# Nanobody design against the C1q domain of cerebellin-4

Target, the C1q domain of human cerebellin-4: AANSKVAFSAVRSTNHEPSEMSNKTRIIYFDQILVNVGNFFTLESVFVAPRKGIYSFSFHVIKVYQSQTIQVNLMLNGKPVISAFAGDKDVTREAATNGVLLYLDKEDKVYLKLEKGNLVGGWQYSTFSGFLVFPL

Starting nanobody (VHH): QLQLVETGGGLVKPGGSLRLSCVVSGFTVGRGYMAWVRQAPGKELEWVSDIFQFVNDTYYADSVKGRFTISTDNAKNTLYLQMSSLKPEDTAVYYCARENLDLGDEYDYWGQGTQVTVSS

Backbone model:
Amino acid sequence: AANSKVAFSAVRSTNHEPSEMSNKTRIIYFDQILVNVGNFFTLESVFVAPRKGIYSFSFHVIKVYQSQTIQVNLMLNGKPVISAFAGDKDVTREAATNGVLLYLDKEDKVYLKLEKGNLVGGWQYSTFSGFLVFPL
Amino acid sequence: QLQLVETGGGLVKPGGSLRLSCVVSGFTVGRGYMAWVRQAPGKELEWVSDIFQFVNDTYYADSVKGRFTISTDNAKNTLYLQMSSLKPEDTAVYYCARENLDLGDEYDYWGQGTQVTVSS
């Protein structure tokens, strides 16, 4: 049917400094879209499933700033389902990365949150992607 | 031509209640983080609460948890802050603001503010 082709691949390519005013968990925004078949990855960086099925998701979020740990959660309808961590005590870049298959219903929302810590000093090419493996 | 307009401020006694409104135009209030931020006389800006209605995500500063409730009405494209059990330290100008969708953690549009005064 019309919703049988579902795939997205998004990149965060902009640098930013976190605001001192906001020190809580936030959705990770992706400003560059490489693939968005069906347009189910929204401007707010939330994937909205168009149909029931099994979906594959993967993410790679690049940490730039030293002495901080980041935790990235993949969220399903406001609840974390998997996490990835990155942290060190020097100025090297690291990736918080993980992947999963999920059973989703129509209108289920999947997105990434930076749970604790900040993305500081800018970074490029963090990614979030997903696709429909098959409908159910 | 994004606009945010706050109303509902005023003078209230300690223990009282007020509801602030922020009417939004140029974007959908439930699609992105919308925030209430306040500034007491002689103090720096202080984040109070925010909401991203589309994903049912809400947060409160520790100083207002249990007393303030943030909400949206998408039909009226309006953000609300219901304040109860008000204290003199809640006295401030209250602003509504929209989070920048490219950067996150920063606000790119602000209202003019509405004064809340809590005094005996």

The site spans a target loop bearing Lys24, Thr25, Arg26, Ile27 and Tyr29, and strands bearing Val46, Val48, Tyr111 and Lys113. The binder's CDR2 covers these strand residues, CDR1 meets target Arg26 and Glu44, and CDR3 reaches from Arg26 to target Arg12 and His16. Numbering is sequential along each chain and follows no antibody scheme.

Nothing here has been measured: all structures and effects on binding are computed. Each design is made from, and compared with, the current lead, initially the starting nanobody.

## Design 1: R31K

Binder Arg31, in CDR1, rests against target Glu44 and forms a salt bridge with it. With lysine in its place, predicted affinity is essentially unchanged, and Arg31 stays. Lys31 only grazes Glu44, while contacts elsewhere are both gained and lost. This salt bridge therefore seems dispensable, at least while the position remains positively charged.

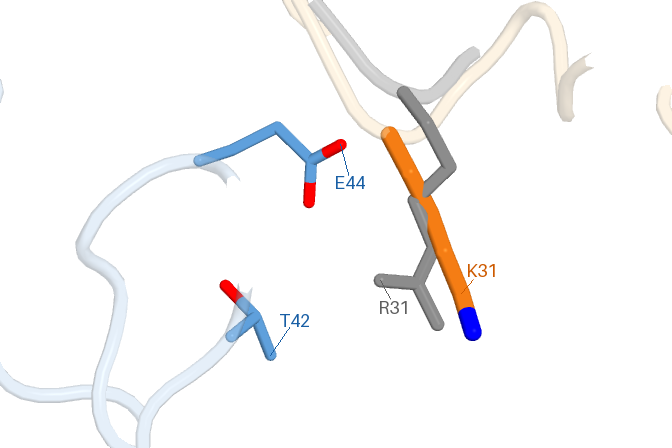
R31K beside target Thr42 and Glu44, with the old side chain in gray, the new one in orange and target residues in blue. Dashes in these pictures mark polar contacts in a single prediction; the text counts only contacts that most of the models share.

## Design 2: D57W and L103V

In CDR2, Asp57 forms a salt bridge with target Lys113, while Leu103 in CDR3 lies against target His16. Replacing them with tryptophan and valine is predicted to impair binding severely, and neither is kept. No reliable bound arrangement emerges. Exchanging a charge partner for a bulky ring is a plausible cause, but the replacements are not tested separately.

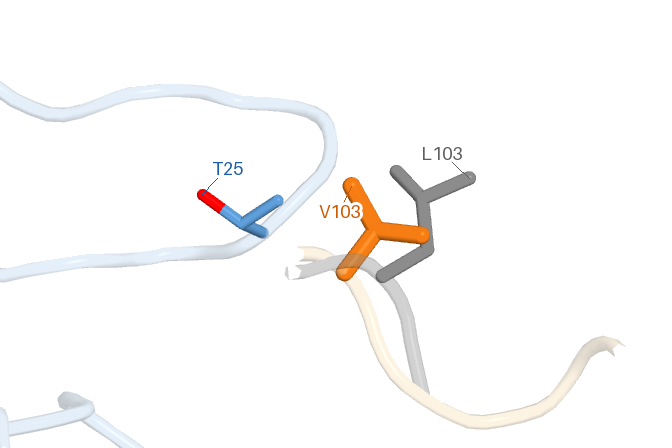
L103V with target Thr25, the old binder superimposed on the new pose.

## Design 3: Y33I

The ring of binder Tyr33, in CDR1, lies against target Arg26. Predicted affinity falls sharply with isoleucine, so the current lead stands. The nanobody can no longer be placed on the target with confidence. A flat aromatic ring is a good partner for arginine's guanidinium group, and a shorter, branched side chain probably cannot supply the same surface.

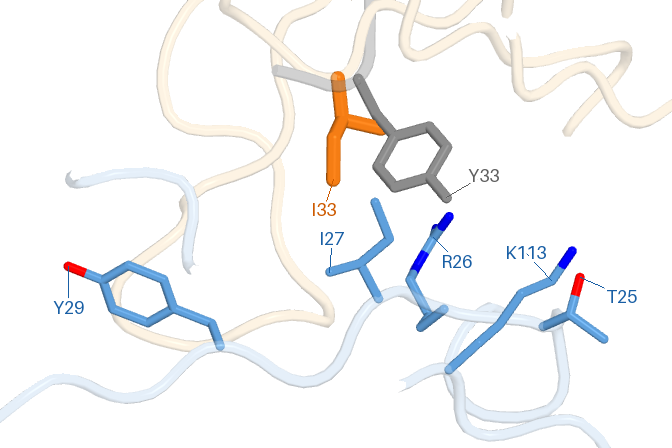
Y33I among target Thr25, Arg26, Ile27, Tyr29 and Lys113.

## Design 4: Y33E and D105Q

Both binder residues meet target Arg26, Tyr33 through packing and Asp105, in CDR3, through a salt bridge. The pair brings a large fall in predicted affinity and is dropped. The modelled complex is too uncertain to show new contacts. Losing the ring may be enough, as in design 3, though neutralizing position 105 could contribute.

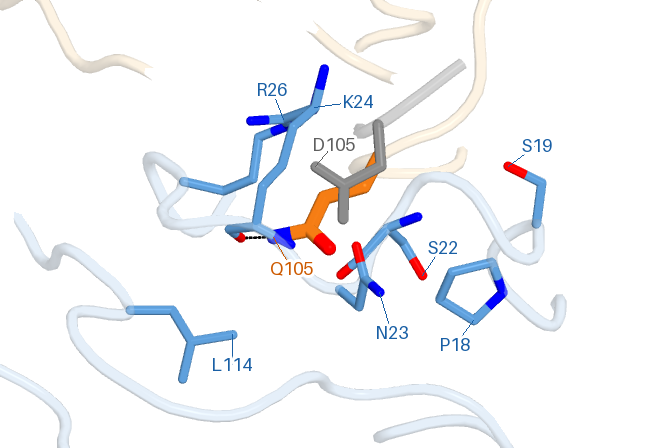
D105Q with target residues including Ser19, Ser22, Lys24 and Arg26.

## Design 5: V29I and D105G

Binder Val29, in CDR1, has no lasting contact with the target, whereas Asp105 pairs with target Arg26. Predicted affinity probably falls, and the current lead is retained. Ile29 also stays off the target, and Gly105 merely brushes target Met21 and Arg26. The lost salt bridge may outweigh gains such as a hydrogen bond from binder Glu106 to target Ser19.

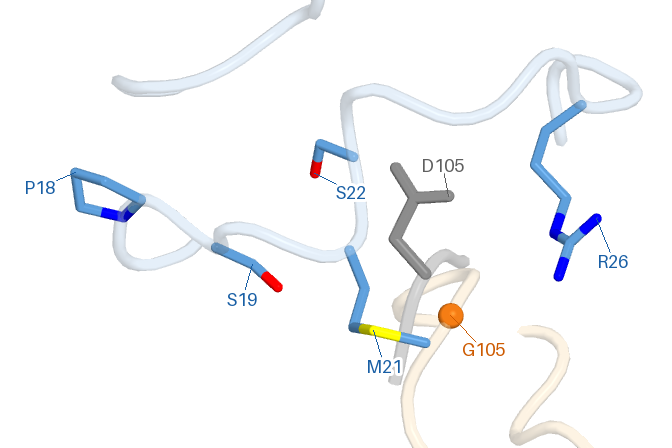
D105G near target Pro18, Ser19, Met21, Ser22 and Arg26.

## Design 6: D102Y

Asp102, in CDR3, engages the target only through a backbone hydrogen bond to Arg12. Tyrosine here is predicted to improve binding, and this design becomes the current lead. Tyr102 keeps the backbone bond, hydrogen-bonds to target Tyr29 and settles against both Tyr29 and Asp31. The gain may come from these contacts, from removing a negative charge near target Asp31, or from both.

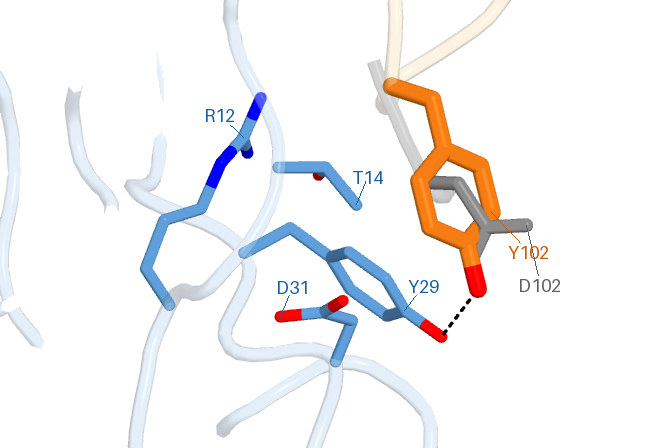
D102Y with target Arg12, Thr14, Tyr29 and Asp31.

## Design 7: Y102A and L103N

Binder Tyr102 contacts target Arg12, Tyr29 and Asp31, while Leu103 now only skims target His16 and Glu17. With alanine and asparagine, predicted affinity rises, and both are carried forward. Ala102 retains the backbone bond to Arg12 and still sits against Tyr29, and Asn103 lightly touches His16. The tyrosine's extra contacts thus appear unnecessary, which makes removal of the aspartate a likelier reason for design 6. The contacts do not explain the further gain.

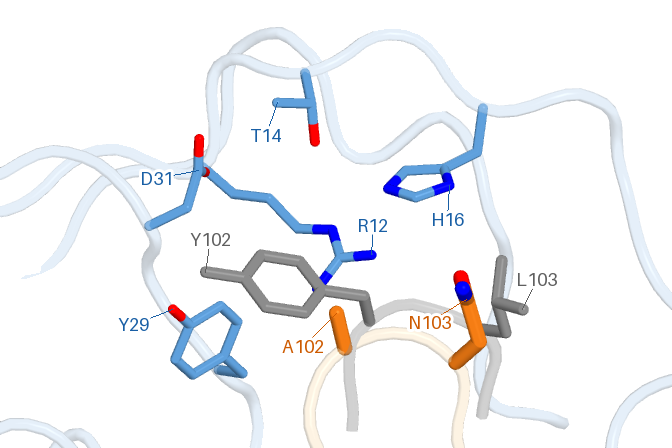
Y102A and L103N with target Arg12, Thr14, His16, Tyr29 and Asp31.

## Design 8: G104P

Gly104, in CDR3, makes no consistent contact with the target. Proline is predicted to improve binding and joins the current lead. Its ring presses against target Arg26, and binder Glu99 gains a salt bridge to target Lys24. Besides adding surface, proline restricts a backbone that glycine leaves flexible, so it may hold the loop in a shape suited to the site.

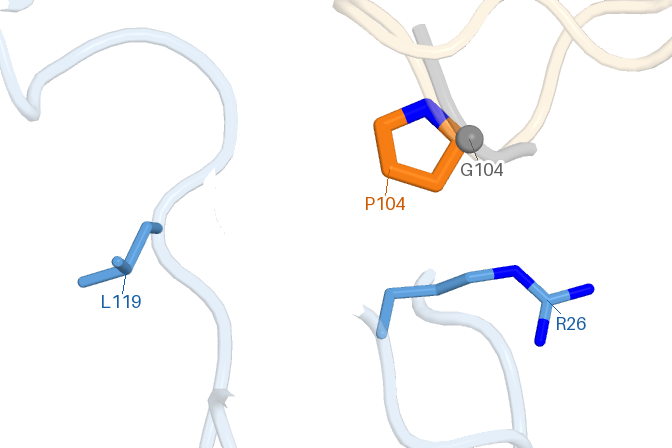
G104P beside target Arg26 and Leu119.

## Design 9: N103L

Binder Asn103 makes only glancing contact with target Arg12 and His16. Restoring leucine leaves predicted affinity about level, so Asn103 remains. Leu103 lies more fully against His16, but the backbone bond between binder Ala102 and Arg12 disappears, and these changes may cancel. This hints that alanine matters more in design 7, although the loop has since acquired Pro104.

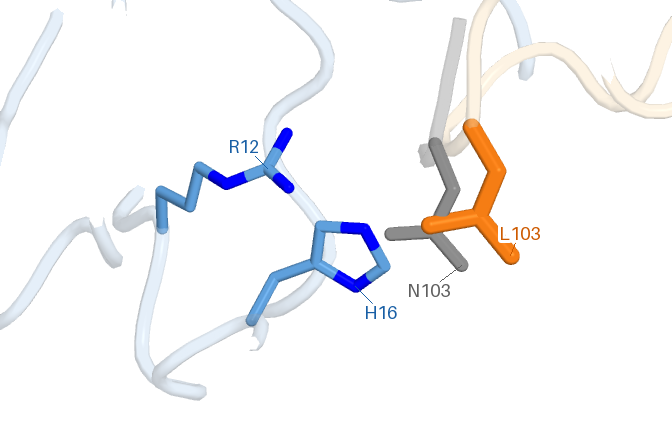
N103L beside target Arg12 and His16.

## Design 10: A102G and D105G

Binder Ala102 touches target Tyr29 and has its backbone bond to Arg12, while binder Asp105 now hydrogen-bonds to target Ser19. Glycine at both positions is predicted to impair binding, and the design is set aside. Gly102 keeps the backbone bond but loses Tyr29, and Gly105 only grazes target Ser19, Glu20 and Met21. Binder Tyr59 and Glu99 also lose polar contacts. Less side-chain surface and a looser CDR3 could both be responsible.

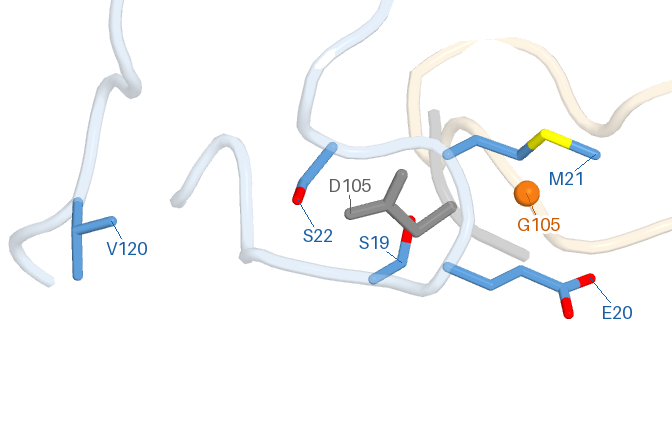
D105G with target Ser19, Glu20, Met21, Ser22 and Val120.

## Design 11: Y59N

Tyr59, in CDR2, leans on target Lys24 and hydrogen-bonds to target Thr25 and Lys113. Asparagine makes little difference to predicted binding and is not adopted. Asn59 scarcely reaches target Thr25 and Arg26, but binder Tyr33 gains packing with target Ile27, and binder Tyr107 a hydrogen bond to Lys24. These may compensate, or Tyr59 may contribute less than its contacts suggest.

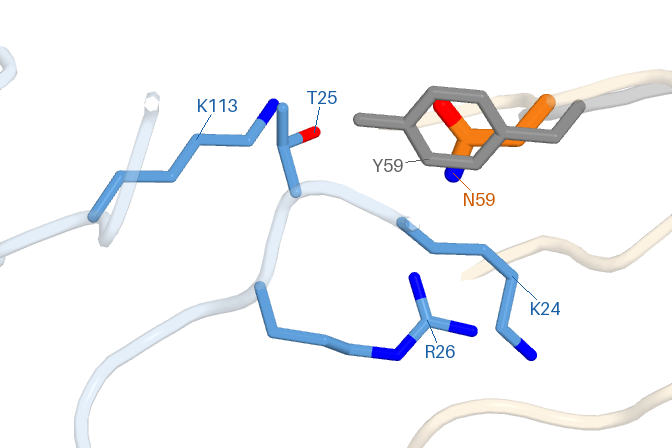
Y59N with target Lys24, Thr25, Arg26 and Lys113.

## Design 12: A102V and P104D

Binder Ala102 meets target Arg12 and Tyr29, and Pro104 rests on target Arg26. Predicted affinity falls steeply with valine and aspartate, and both are discarded. The nanobody shifts on the target: Asp104 forms a salt bridge with Arg12 and lies against target Tyr29 and Trp123, while Val102 keeps only the backbone bond. Binder Glu99 loses its bridge to target Lys24. The new charge pair apparently cannot repay the disturbance, though either replacement could cause it.

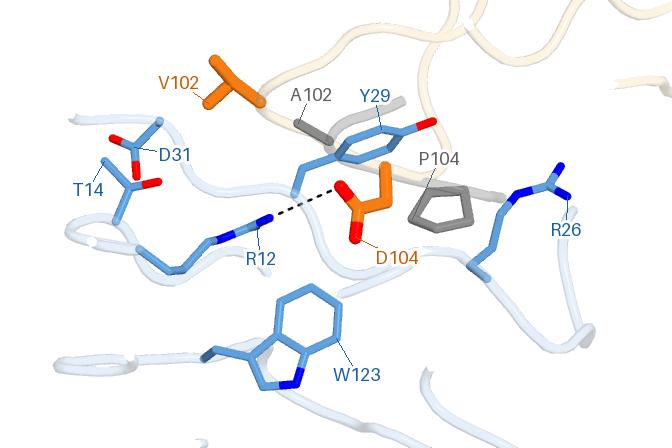
P104D and A102V with target residues including Arg12, Arg26, Tyr29 and Trp123.

## Design 13: V55I and T58Y

In CDR2, Val55 sits on target Ile27, Val46 and Tyr111, while Thr58 has no stable target contact. Together the replacements are predicted to improve binding, and both enter the current lead. Ile55 contacts Val46 and Tyr111, Ile27 is now met by binder Tyr33, and Tyr58 gains no lasting contact. Isoleucine may fill this hydrophobic patch better, or Tyr58 may act indirectly; neither can be credited alone.

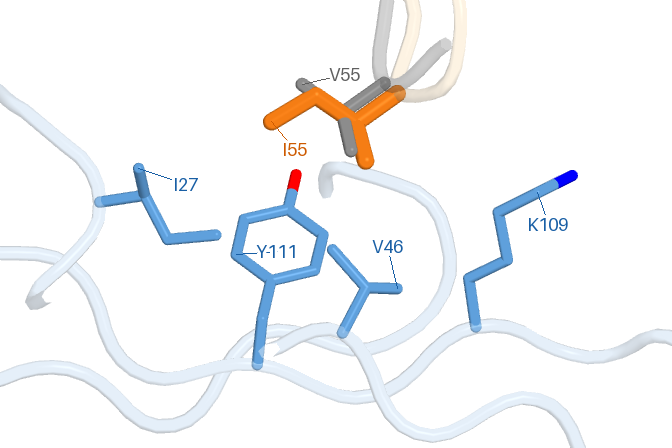
V55I with target Ile27, Val46, Lys109 and Tyr111.

## Design 14: F54Y

Phe54, in CDR2, covers target Val46, Val48 and Lys109. Predicted affinity holds roughly steady with tyrosine, and Phe54 is kept. Tyr54 retains Val46 and Lys109 but not Val48. Elsewhere, new packing appears while binder Trp47 and Asp50 lose contacts with target Lys24. The patch seems to tolerate the added hydroxyl without rewarding it.

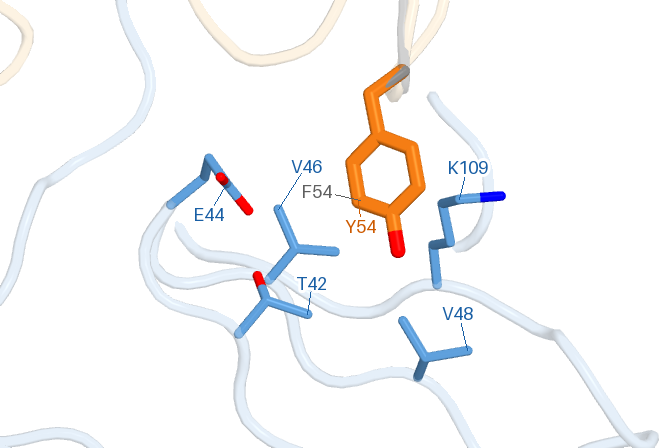
F54Y with target Thr42, Glu44, Val46, Val48 and Lys109.

## Design 15: Y33E and A102N

Binder Tyr33 lies against target Arg26 and Ile27. Binder Ala102 touches target Tyr29 and makes backbone hydrogen bonds to Arg12 and His16. The replacements are predicted to impair binding greatly, leaving the current lead in place. Glu33 forms a salt bridge with target Lys24 and a hydrogen bond with Tyr29, and Asn102 keeps only the Arg12 bond. Arg26 loses both the ring and its bridge to binder Asp50. As in designs 3 and 4, removing Tyr33 is the likely cause, though Asn102 may add to it.

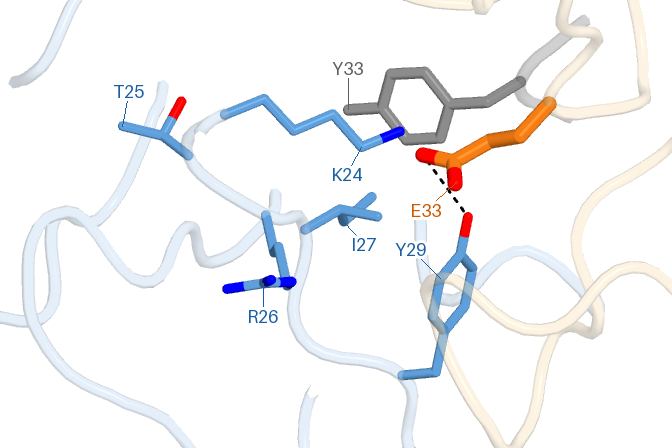
Y33E among target Lys24, Thr25, Arg26, Ile27 and Tyr29.

## Design 16: N100D and N103R

In CDR3, Asn100 has no persistent target contact and Asn103 just brushes target His16. There is no clear change in predicted affinity, and neither replacement is taken up. Asp100 also stays clear, Arg103 lies along His16, and binder Pro104 gains contact with target Val120. As in design 9, closer packing on His16 seems to bring little.

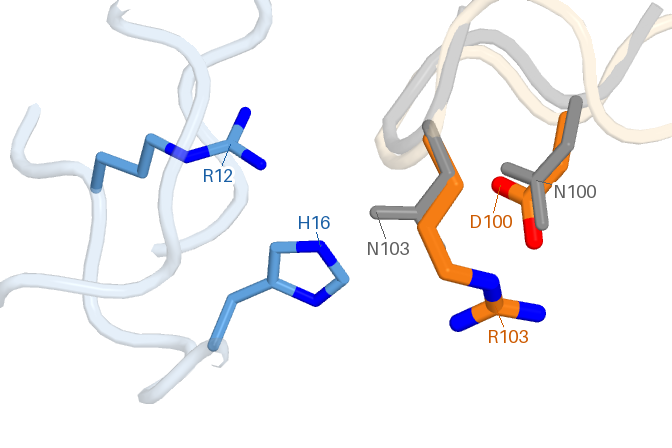
N103R and N100D with target Arg12 and His16.

## The final design

The best overall is design 13: QLQLVETGGGLVKPGGSLRLSCVVSGFTVGRGYMAWVRQAPGKELEWVSDIFQFINDYYYADSVKGRFTISTDNAKNTLYLQMSSLKPEDTAVYYCARENLANPDEYDYWGQGTQVTVSS

It carries V55I, T58Y, D102A, L103N and G104P. Its predicted binding is far better than that of the starting nanobody, and its interface is modelled with confidence.

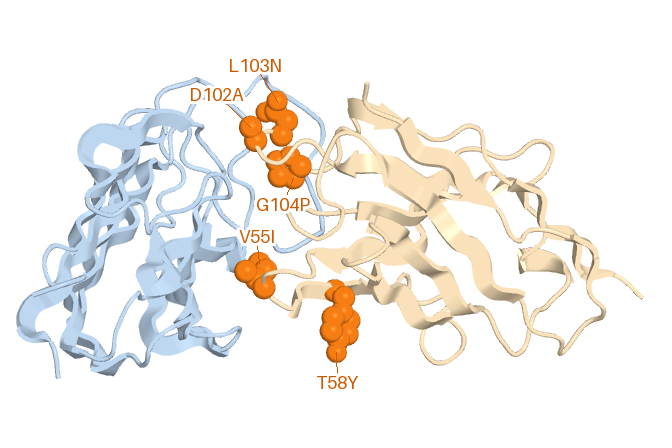
The whole final complex, with the target in pale blue, the binder in pale orange and side chains that differ from the start as orange spheres.

## What this target wants from a binder

The predictions favor surrounding target Arg26 with rings and acids: binder Tyr33 and Pro104 for packing, Asp50 and Glu99 for salt bridges. Tyr33 has the strongest support, since every design without it is predicted to bind far worse. Acids also meet the target's lysines, binder Asp50 and Asp105 at Lys24 and Asp57 at Lys113. Asp50 and Glu99 are never varied, so their importance is inferred from contacts alone.

On the target patch formed by Ile27, Val46, Val48 and Tyr111, the predictions favor aromatic or aliphatic side chains, here binder Phe52, Phe54 and Ile55. In CDR3 they favor proline at 104 and a residue at 102 that touches target Tyr29 while bonding to Arg12 through the backbone, for which alanine suffices. Binder positions 31, 54, 59 and 103 each tolerate at least one alternative.

The clearest thing to avoid is losing the ring at 33. Designs that remove the acid at 57 or 105, put glycine, valine or asparagine at 102, or put aspartate at 104 also tend to fare worse, though that evidence comes only from paired replacements. A new salt bridge is no guarantee of higher predicted affinity when packing around target Arg26 is lost.